Q: A tyrosine on a helix, surrounded by small and greasy side chains, marks a site on poly(A) polymerase from Clostridia. The binder is a nanobody.

Target sequence, possibly a single domain: MKLKKDANLPDFLRTVAQCKDDVYFKTTQGDVLNLKSELSKYIFLAAAASPMDSFLPLGYIECTGKEDEELLNEYICQM

Starting nanobody: QVQLVESGGGLVQAGGSLRLSCAASGSISNIIFQGWYRQAPGKERELVAAIISTGYIHYADSVKGRFTISRDNAKNTVYLQMNSLKPEDTAVYYCNFVTFDRRSGRFVFDYYWGKGTPVTVSS

Predicted starting complex, target first:
Amino acid sequence: MKLKKDANLPDFLRTVAQCKDDVYFKTTQGDVLNLKSELSKYIFLAAAASPMDSFLPLGYIECTGKEDEELLNEYICQM
Amino acid sequence: QVQLVESGGGLVQAGGSLRLSCAASGSISNIIFQGWYRQAPGKERELVAAIISTGYIHYADSVKGRFTISRDNAKNTVYLQMNSLKPEDTAVYYCNFVTFDRRSGRFVFDYYWGKGTPVTVSS
Repeated sequence: MKLKKDANLPDFLRTVAQCKDDVYFKTTQGDVLNLKSELSKYIFLAAAASPMDSFLPLGYIECTGKEDEELLNEYICQM
Repeated sequence: QVQLVESGGGLVQAGGSLRLSCAASGSISNIIFQGWYRQAPGKERELVAAIISTGYIHYADSVKGRFTISRDNAKNTVYLQMNSLKPEDTAVYYCNFVTFDRRSGRFVFDYYWGKGTPVTVSS
């Protein structure tokens, strides 16, 4: 699942906290951040705000349950 | 090789104050996270306070209003001012820095931990 490039990240992470299971941000380079972890959540926010190009576009959201996927759907690209 | 060095711990009576410092012992750049964790005997390590590169600050509920995190970016140093200390604050306090950079076309997160500074609050 790809995050929308204009997603409200604080609001997204608040919604992740409501998820039943873990929610991961993963990159094609093998990075994995568990967005339900306090440390990883703040690392994700800070990395996304970095002036380095392309952190968010090179990664994707992974969760295991359909209920959690439906909860996060408004933040996800349909393509 | 960068190392984090904590200082300012010790023994203090309840109601007292301590100020912890954590400084990098070498050249470090691209810091995105600076935080303080604590671990009491028989308990899990918990995040106490953090400040991220955007300026956002987090406190654990148990320390809000009593502890203040601050930083000196020129010195790559983070501080924890601990006021109104309680026996429940007794723990080893660890600092943590995280850096985020791009090397050889890859994103790199580096995690740095101090060795910890013990804090004892007597009743």

How do they meet?

A: All structures and binding outcomes here are computed, not measured. Numbering is sequential along each chain, with no antibody scheme. The target's Tyr42 meets the nanobody's CDR1 and CDR2 loops, while CDR3 covers the target's Ile43, Ala47 and Phe55 and reaches its Gln29. Edited residues are always the nanobody's, and what they touch is the target's. The baseline is the best design so far.

Q: The first mutant has tryptophan in place of Tyr56, which rests on Tyr42, and leucine in place of Phe109, which covers Ile43, Ala47 and Phe55. Is that favourable or unfavourable?

A: Unfavourable, by prediction. No reliable pose emerges. Leucine may cover the hydrophobic patch less well, or tryptophan may crowd Tyr42.

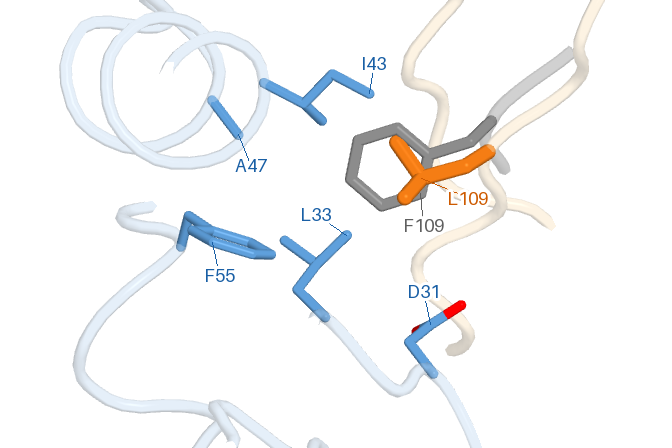
Leucine replaces Phe109 near the target's Ile43, Ala47 and Phe55, with the old side chain gray, the new orange and the target blue. In every panel, a dashed line is a polar contact in that particular model; some don't hold up in repeat predictions, and the text doesn't count them.

Q: How does tryptophan in place of His58 fare, with arginine in place of Tyr111? His58 packs against Tyr42 and hydrogen-bonds to it; Tyr111 grazes Leu33, Leu39 and Ile43.

A: It is predicted to fare far worse, with no dependable pose. The larger ring may spoil the hydrogen bond, and arginine brings charge to a greasy surface.

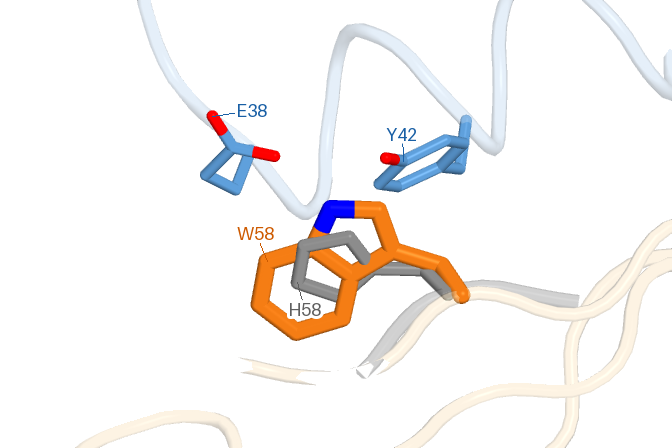
Tryptophan replaces His58 near the target's Glu38 and Tyr42, overlaid on the baseline pose.

Q: What would you expect from proline in place of Phe33, which contacts Leu39 and Tyr42, with leucine again in place of Phe109?

A: Probably much weaker binding. The model cannot place it confidently. Two aromatic rings go at once, and proline may also distort CDR1.

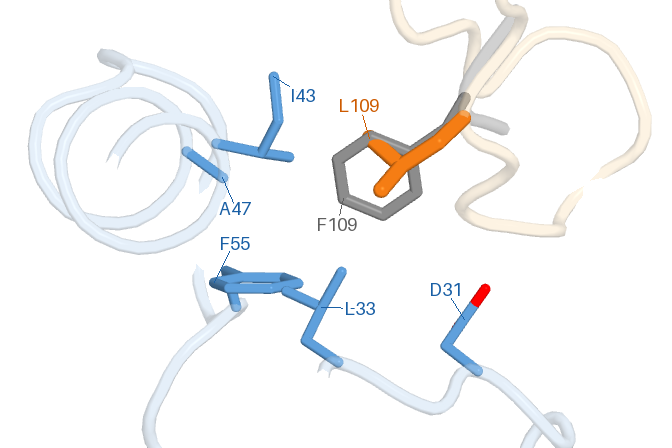
Leucine replaces Phe109 near the target's Ile43, Ala47 and Phe55, overlaid on the baseline pose.

Q: Ile32 touches Ile43 and Ala46; Ile52 touches Tyr42 and Ala46. Is leucine in place of Ile32, with valine in place of Ile52, favourable?

A: Strongly unfavourable in the prediction, and the pose is uncertain. Both edits stay hydrophobic, so shape may matter against this helix.

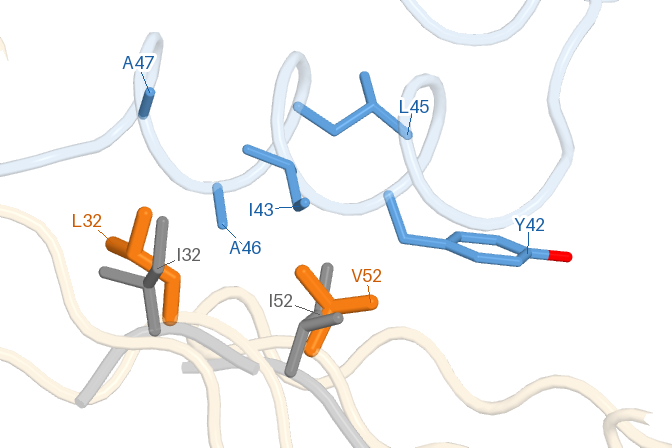
Leucine replaces Ile32 and valine replaces Ile52 near the target's Tyr42, Ile43 and Ala46.

Q: How does leucine in place of Ile52 fare, with valine in place of Phe100, which lies against Ala47, Ser50, Met52 and Phe55?

A: About equally, as modelled. Leucine keeps only Tyr42, valine keeps only Met52, and the nanobody's Phe107 leaves the target's Ser54. The thinner contacts don't explain the tie.

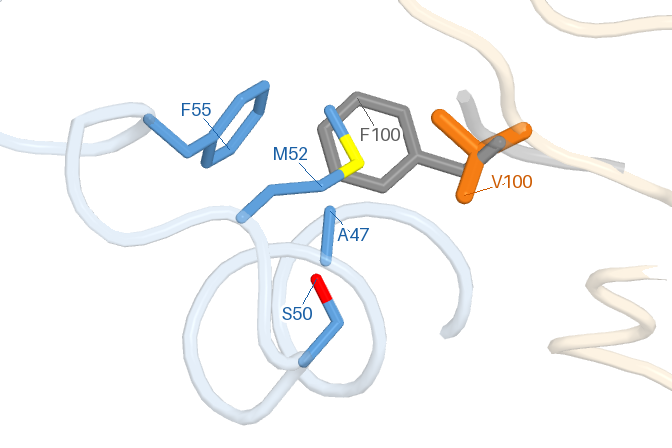
Valine replaces Phe100 near the target's Ala47, Ser50, Met52 and Phe55.

Q: Gly105 makes a backbone hydrogen bond to Gln29, and Arg106 leans on that same residue. What would valine in place of Gly105 and glutamine in place of Arg106 do?

A: Probably strengthen binding greatly, and this becomes the baseline. Both new residues only brush Gln29, but the nanobody's Arg102 gains a backbone hydrogen bond to it, and Phe107 now bonds to it backbone to backbone. Phe100 trades Ser50 and Met52 for Leu58, and Phe107 leaves Ser54. The pair seems to reshape CDR3, though neither edit can be credited alone.

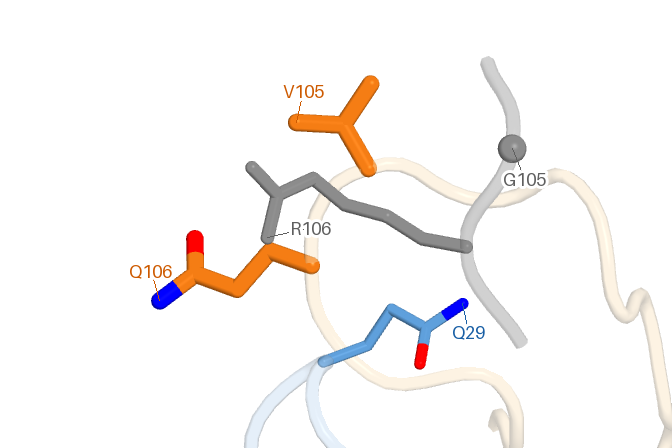
Valine replaces Gly105 and glutamine replaces Arg106 near the target's Gln29, with the old binder overlaid on the new pose.

Q: Is isoleucine in place of Thr54, with tyrosine in place of Gln106, favourable? The old residues just skim Ala49 and Gln29, respectively.

A: It is predicted to be very unfavourable, without a trustworthy pose. Such light contacts explain little; added bulk may disturb either loop.

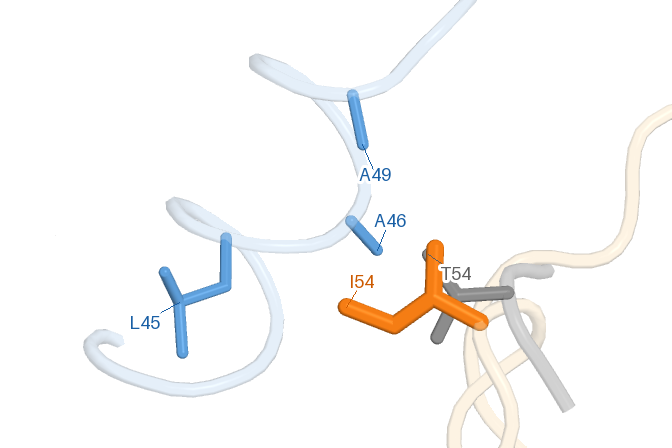
Isoleucine replaces Thr54 near the target's Leu45, Ala46 and Ala49.

Q: How does leucine in place of Ile32 fare with glycine in place of Ser53? Ile32 sits on Ile43 and Ala46, and Ser53 grazes Ala46.

A: Far worse in the model, with no settled pose. Both mutants carrying Leu32 lose ground, suggesting that isoleucine's branching fits better, but glycine could also loosen CDR2.

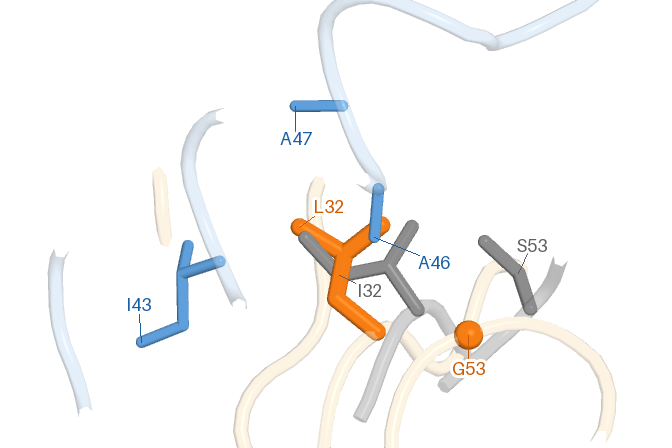
Leucine replaces Ile32 and glycine replaces Ser53 near the target's Ile43, Ala46 and Ala47.

Q: Ile52 now touches Ala46, and Phe100 touches Ala47, Phe55 and Leu58. What about leucine in place of Ile52 and methionine in place of Phe100?

A: Probably a large weakening. Leucine shifts to Tyr42, and methionine holds only Ala47. The nanobody's Gln106 and Phe107 pick up some packing, but the Gln29 hydrogen bonds from Arg102 and Phe107 disappear. Since valine at 100 was tolerated earlier, the ring may matter chiefly in the reshaped loop.

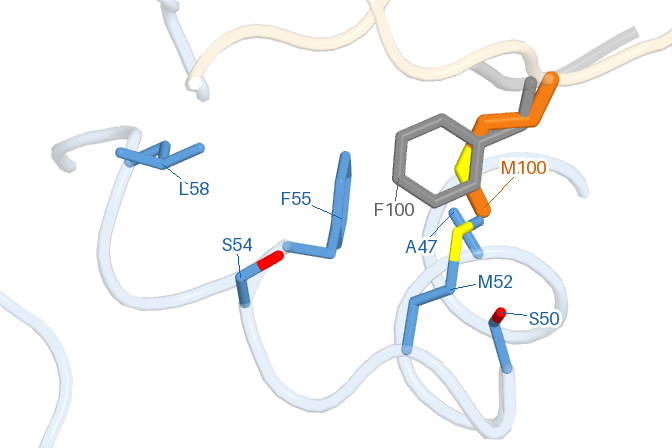
Methionine replaces Phe100 near the target's Ala47, Phe55 and Leu58.

Q: Is aspartate in place of Tyr56, with threonine in place of Ser104, favourable? Tyr56 rests on Tyr42, while Ser104 hardly reaches Gln29.

A: Very unfavourable, by prediction. Neither new residue keeps a steady contact. Phe100 regains Ser50, but the same two Gln29 hydrogen bonds go, as does Val108's packing there. A short, charged side chain is probably a poor substitute for ring against ring.

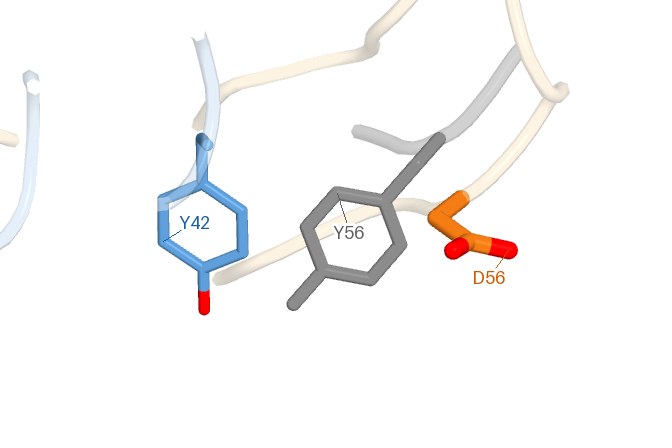
Aspartate replaces Tyr56 near the target's Tyr42.

Q: Arg102 bonds to Gln29 through its backbone and touches Ser54. Phe107 bonds to Gln29's backbone and lies on Gly30 and Asp31. How does leucine in place of Arg102 fare, with tryptophan in place of Phe107?

A: Far worse, the prediction says, and no clear pose forms. Two bulky hydrophobic side chains may be hard to fit beside this polar stretch.

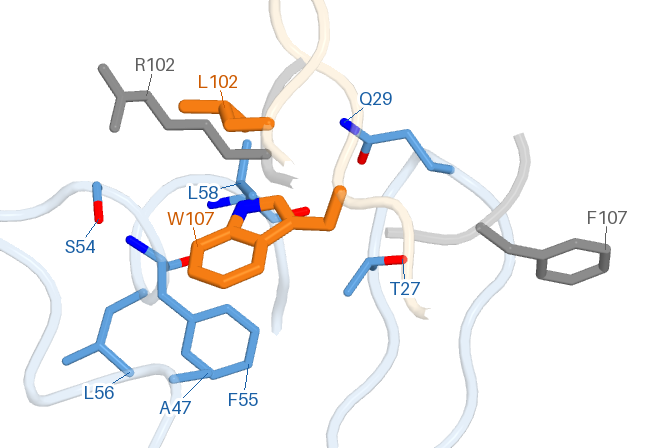
Leucine replaces Arg102 and tryptophan replaces Phe107 near the target's Gln29, Ser54 and Phe55, overlaid on the baseline pose.

Q: What would you expect from valine in place of Thr54, which skims Ala49, and methionine in place of Tyr56, which meets Tyr42?

A: Probably much weaker binding, with the pose unresolved. Tryptophan, aspartate and methionine at 56 all appear in poorer mutants, so tyrosine's ring may fit best, although each comes with another edit.

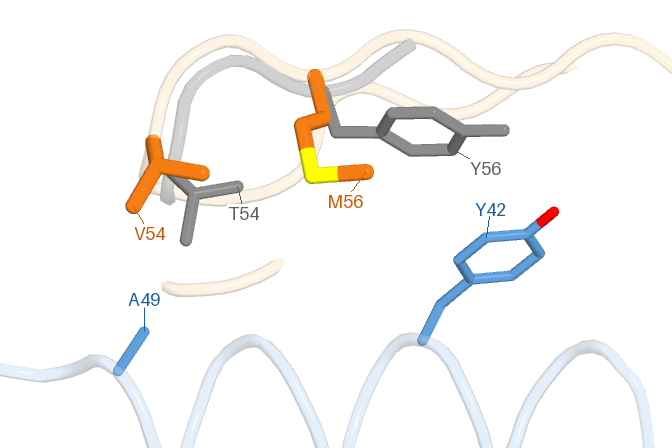
Valine replaces Thr54 and methionine replaces Tyr56 near the target's Tyr42 and Ala49.

Q: Is leucine in place of Phe100, with arginine back in place of Gln106, favourable? Phe100 spans Ala47, Phe55 and Leu58; Gln106 brushes Gln29.

A: Strongly unfavourable, as computed. Leucine reaches only Ala47, and arginine leans on Gln29. Phe107 moves from Gly30 to Ser54, Phe55 and Leu58, and both Gln29 hydrogen bonds are lost. The loop appears to slip back toward its starting arrangement.

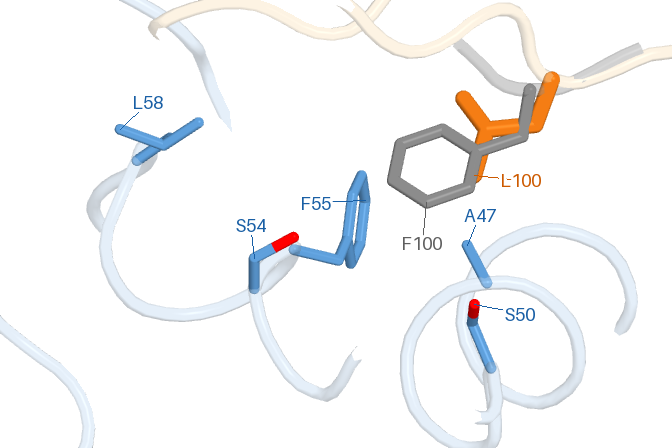
Leucine replaces Phe100 near the target's Ala47, Phe55 and Leu58.

Q: How does glycine in place of Ser104 fare, with arginine in place of Gln106? Both old residues lightly touch Gln29.

A: It is expected to fare far worse. Glycine has no lasting contact, and arginine only grazes Gln29. Again the two hydrogen bonds go and Phe107 moves onto Phe55 and Leu58, while Phe100 loses Leu58. These lightly touching positions may act through loop shape.

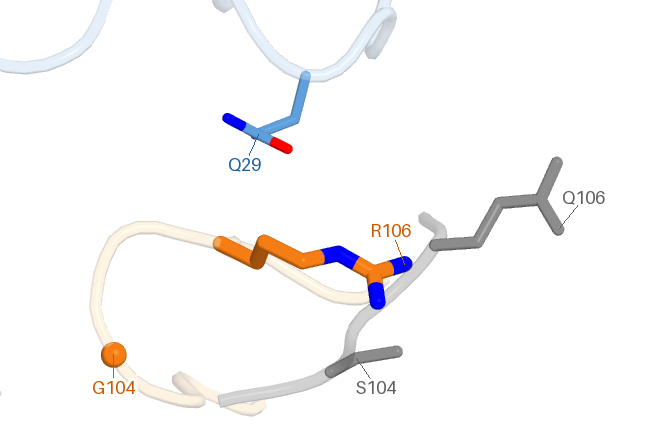
Glycine replaces Ser104 and arginine replaces Gln106 near the target's Gln29, with the old binder overlaid on the new pose.

Q: What would threonine in place of Phe100 and glutamate in place of Phe109 do? Both rings touch Ala47 and Phe55. Phe100 also meets Leu58; Phe109 meets Leu33, Ile43 and Asp31, bonding to the last through its backbone.

A: Probably weaken binding greatly. No convincing pose remains. Polar groups would face a hydrophobic patch, and Asp31 may repel the glutamate.

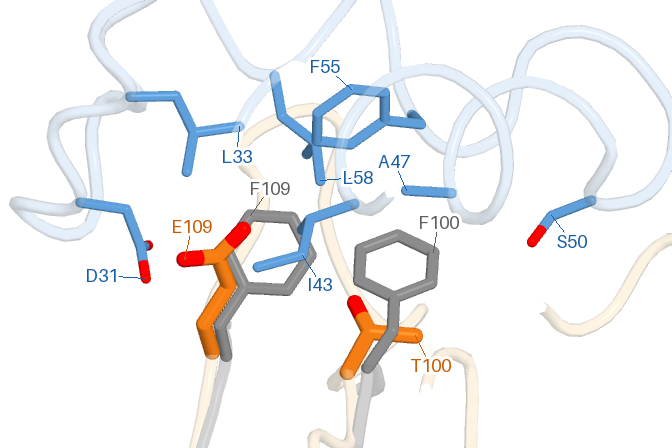
Threonine replaces Phe100 and glutamate replaces Phe109 near the target's Asp31, Ile43, Ala47 and Phe55, overlaid on the baseline pose.

Q: Is alanine in place of Arg102, with arginine in place of Phe107, favourable? Both old residues bond to Gln29; Arg102 also touches Ser54, and Phe107 touches Gly30 and Asp31.

A: Favourable, by prediction, and it becomes the baseline. Ala102 gives up Ser54 but keeps the bond, which needs only backbone. Arg107 retains the old contacts and adds a hydrogen bond to Gly30's backbone, and the nanobody's Ile32 gains Ala47. Arginine plausibly suits this polar, acidic edge better than an aromatic ring, though the edits aren't separated.

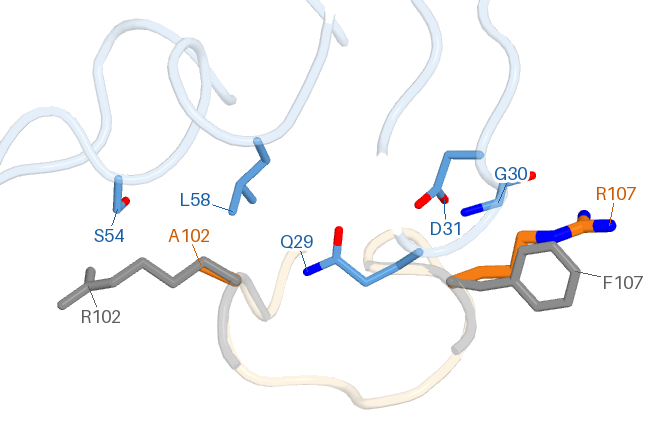
Alanine replaces Arg102 and arginine replaces Phe107 near the target's Gln29, Gly30 and Asp31.

Q: How does aspartate in place of Phe100 fare, with histidine in place of Val105? Phe100 now covers Ala47, Ser50, Phe55 and Leu58, and Val105 skims Gln29.

A: Far worse in the prediction, with no reliable pose. Burying a charge against that patch is likely costly, and histidine may alter the loop.

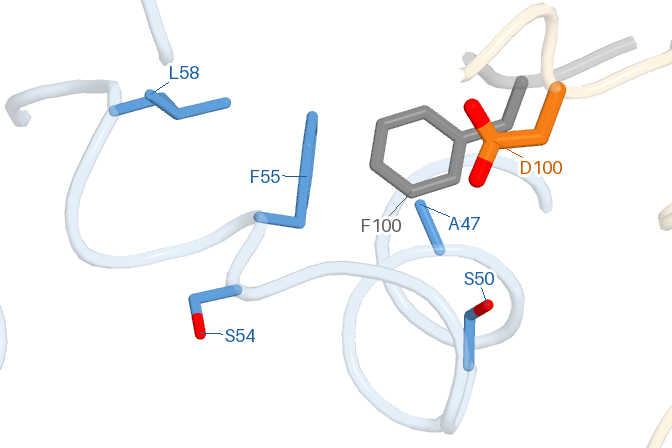
Aspartate replaces Phe100 near the target's Ala47, Ser50, Phe55 and Leu58.

Q: Which design comes out best?

A: The one carrying Ala102, Val105, Gln106 and Arg107, all in CDR3. It is predicted to bind far better than the start, with a confidently modelled interface.

Final nanobody: QVQLVESGGGLVQAGGSLRLSCAASGSISNIIFQGWYRQAPGKERELVAAIISTGYIHYADSVKGRFTISRDNAKNTVYLQMNSLKPEDTAVYYCNFVTFDARSVQRVFDYYWGKGTPVTVSS

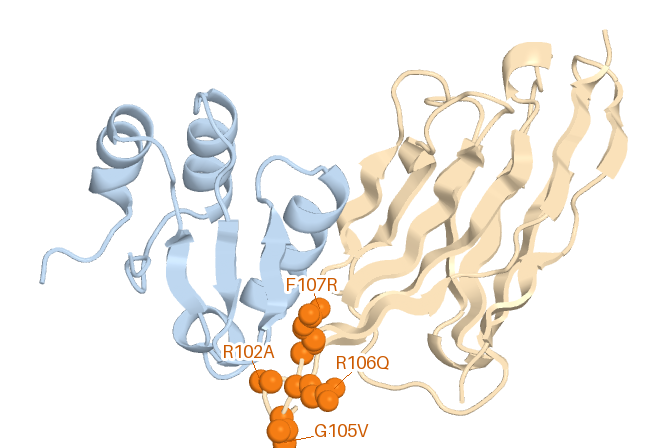
The final complex, with the target pale blue, the nanobody pale orange and the changed side chains as orange spheres.

Q: What does this target want from a binder?

A: The predictions favour enclosing the target's Tyr42 with the nanobody's Phe33, Leu47, Tyr56 and His58, the histidine supplying a hydrogen bond. Along the same helix they favour branched hydrophobic side chains: the nanobody's Ile32 and Ile52 on Ala46, and its Val98 on Ile43. The target's patch around Ala47 and Phe55 suits phenylalanine at nanobody positions 100 and 109.

At the target's Gln29, Gly30 and Asp31, they favour backbone hydrogen bonds from nanobody positions 102, 107, 108 and 109, with a small residue at 102, arginine at 107, and valine and glutamine at 105 and 106, apparently shaping the loop.

They disfavour polar or charged groups on the hydrophobic patch, replacing the rings around Tyr42, and loop changes that cost the Gln29 bonds. Since every mutant carries two edits, these preferences for single positions remain inferences.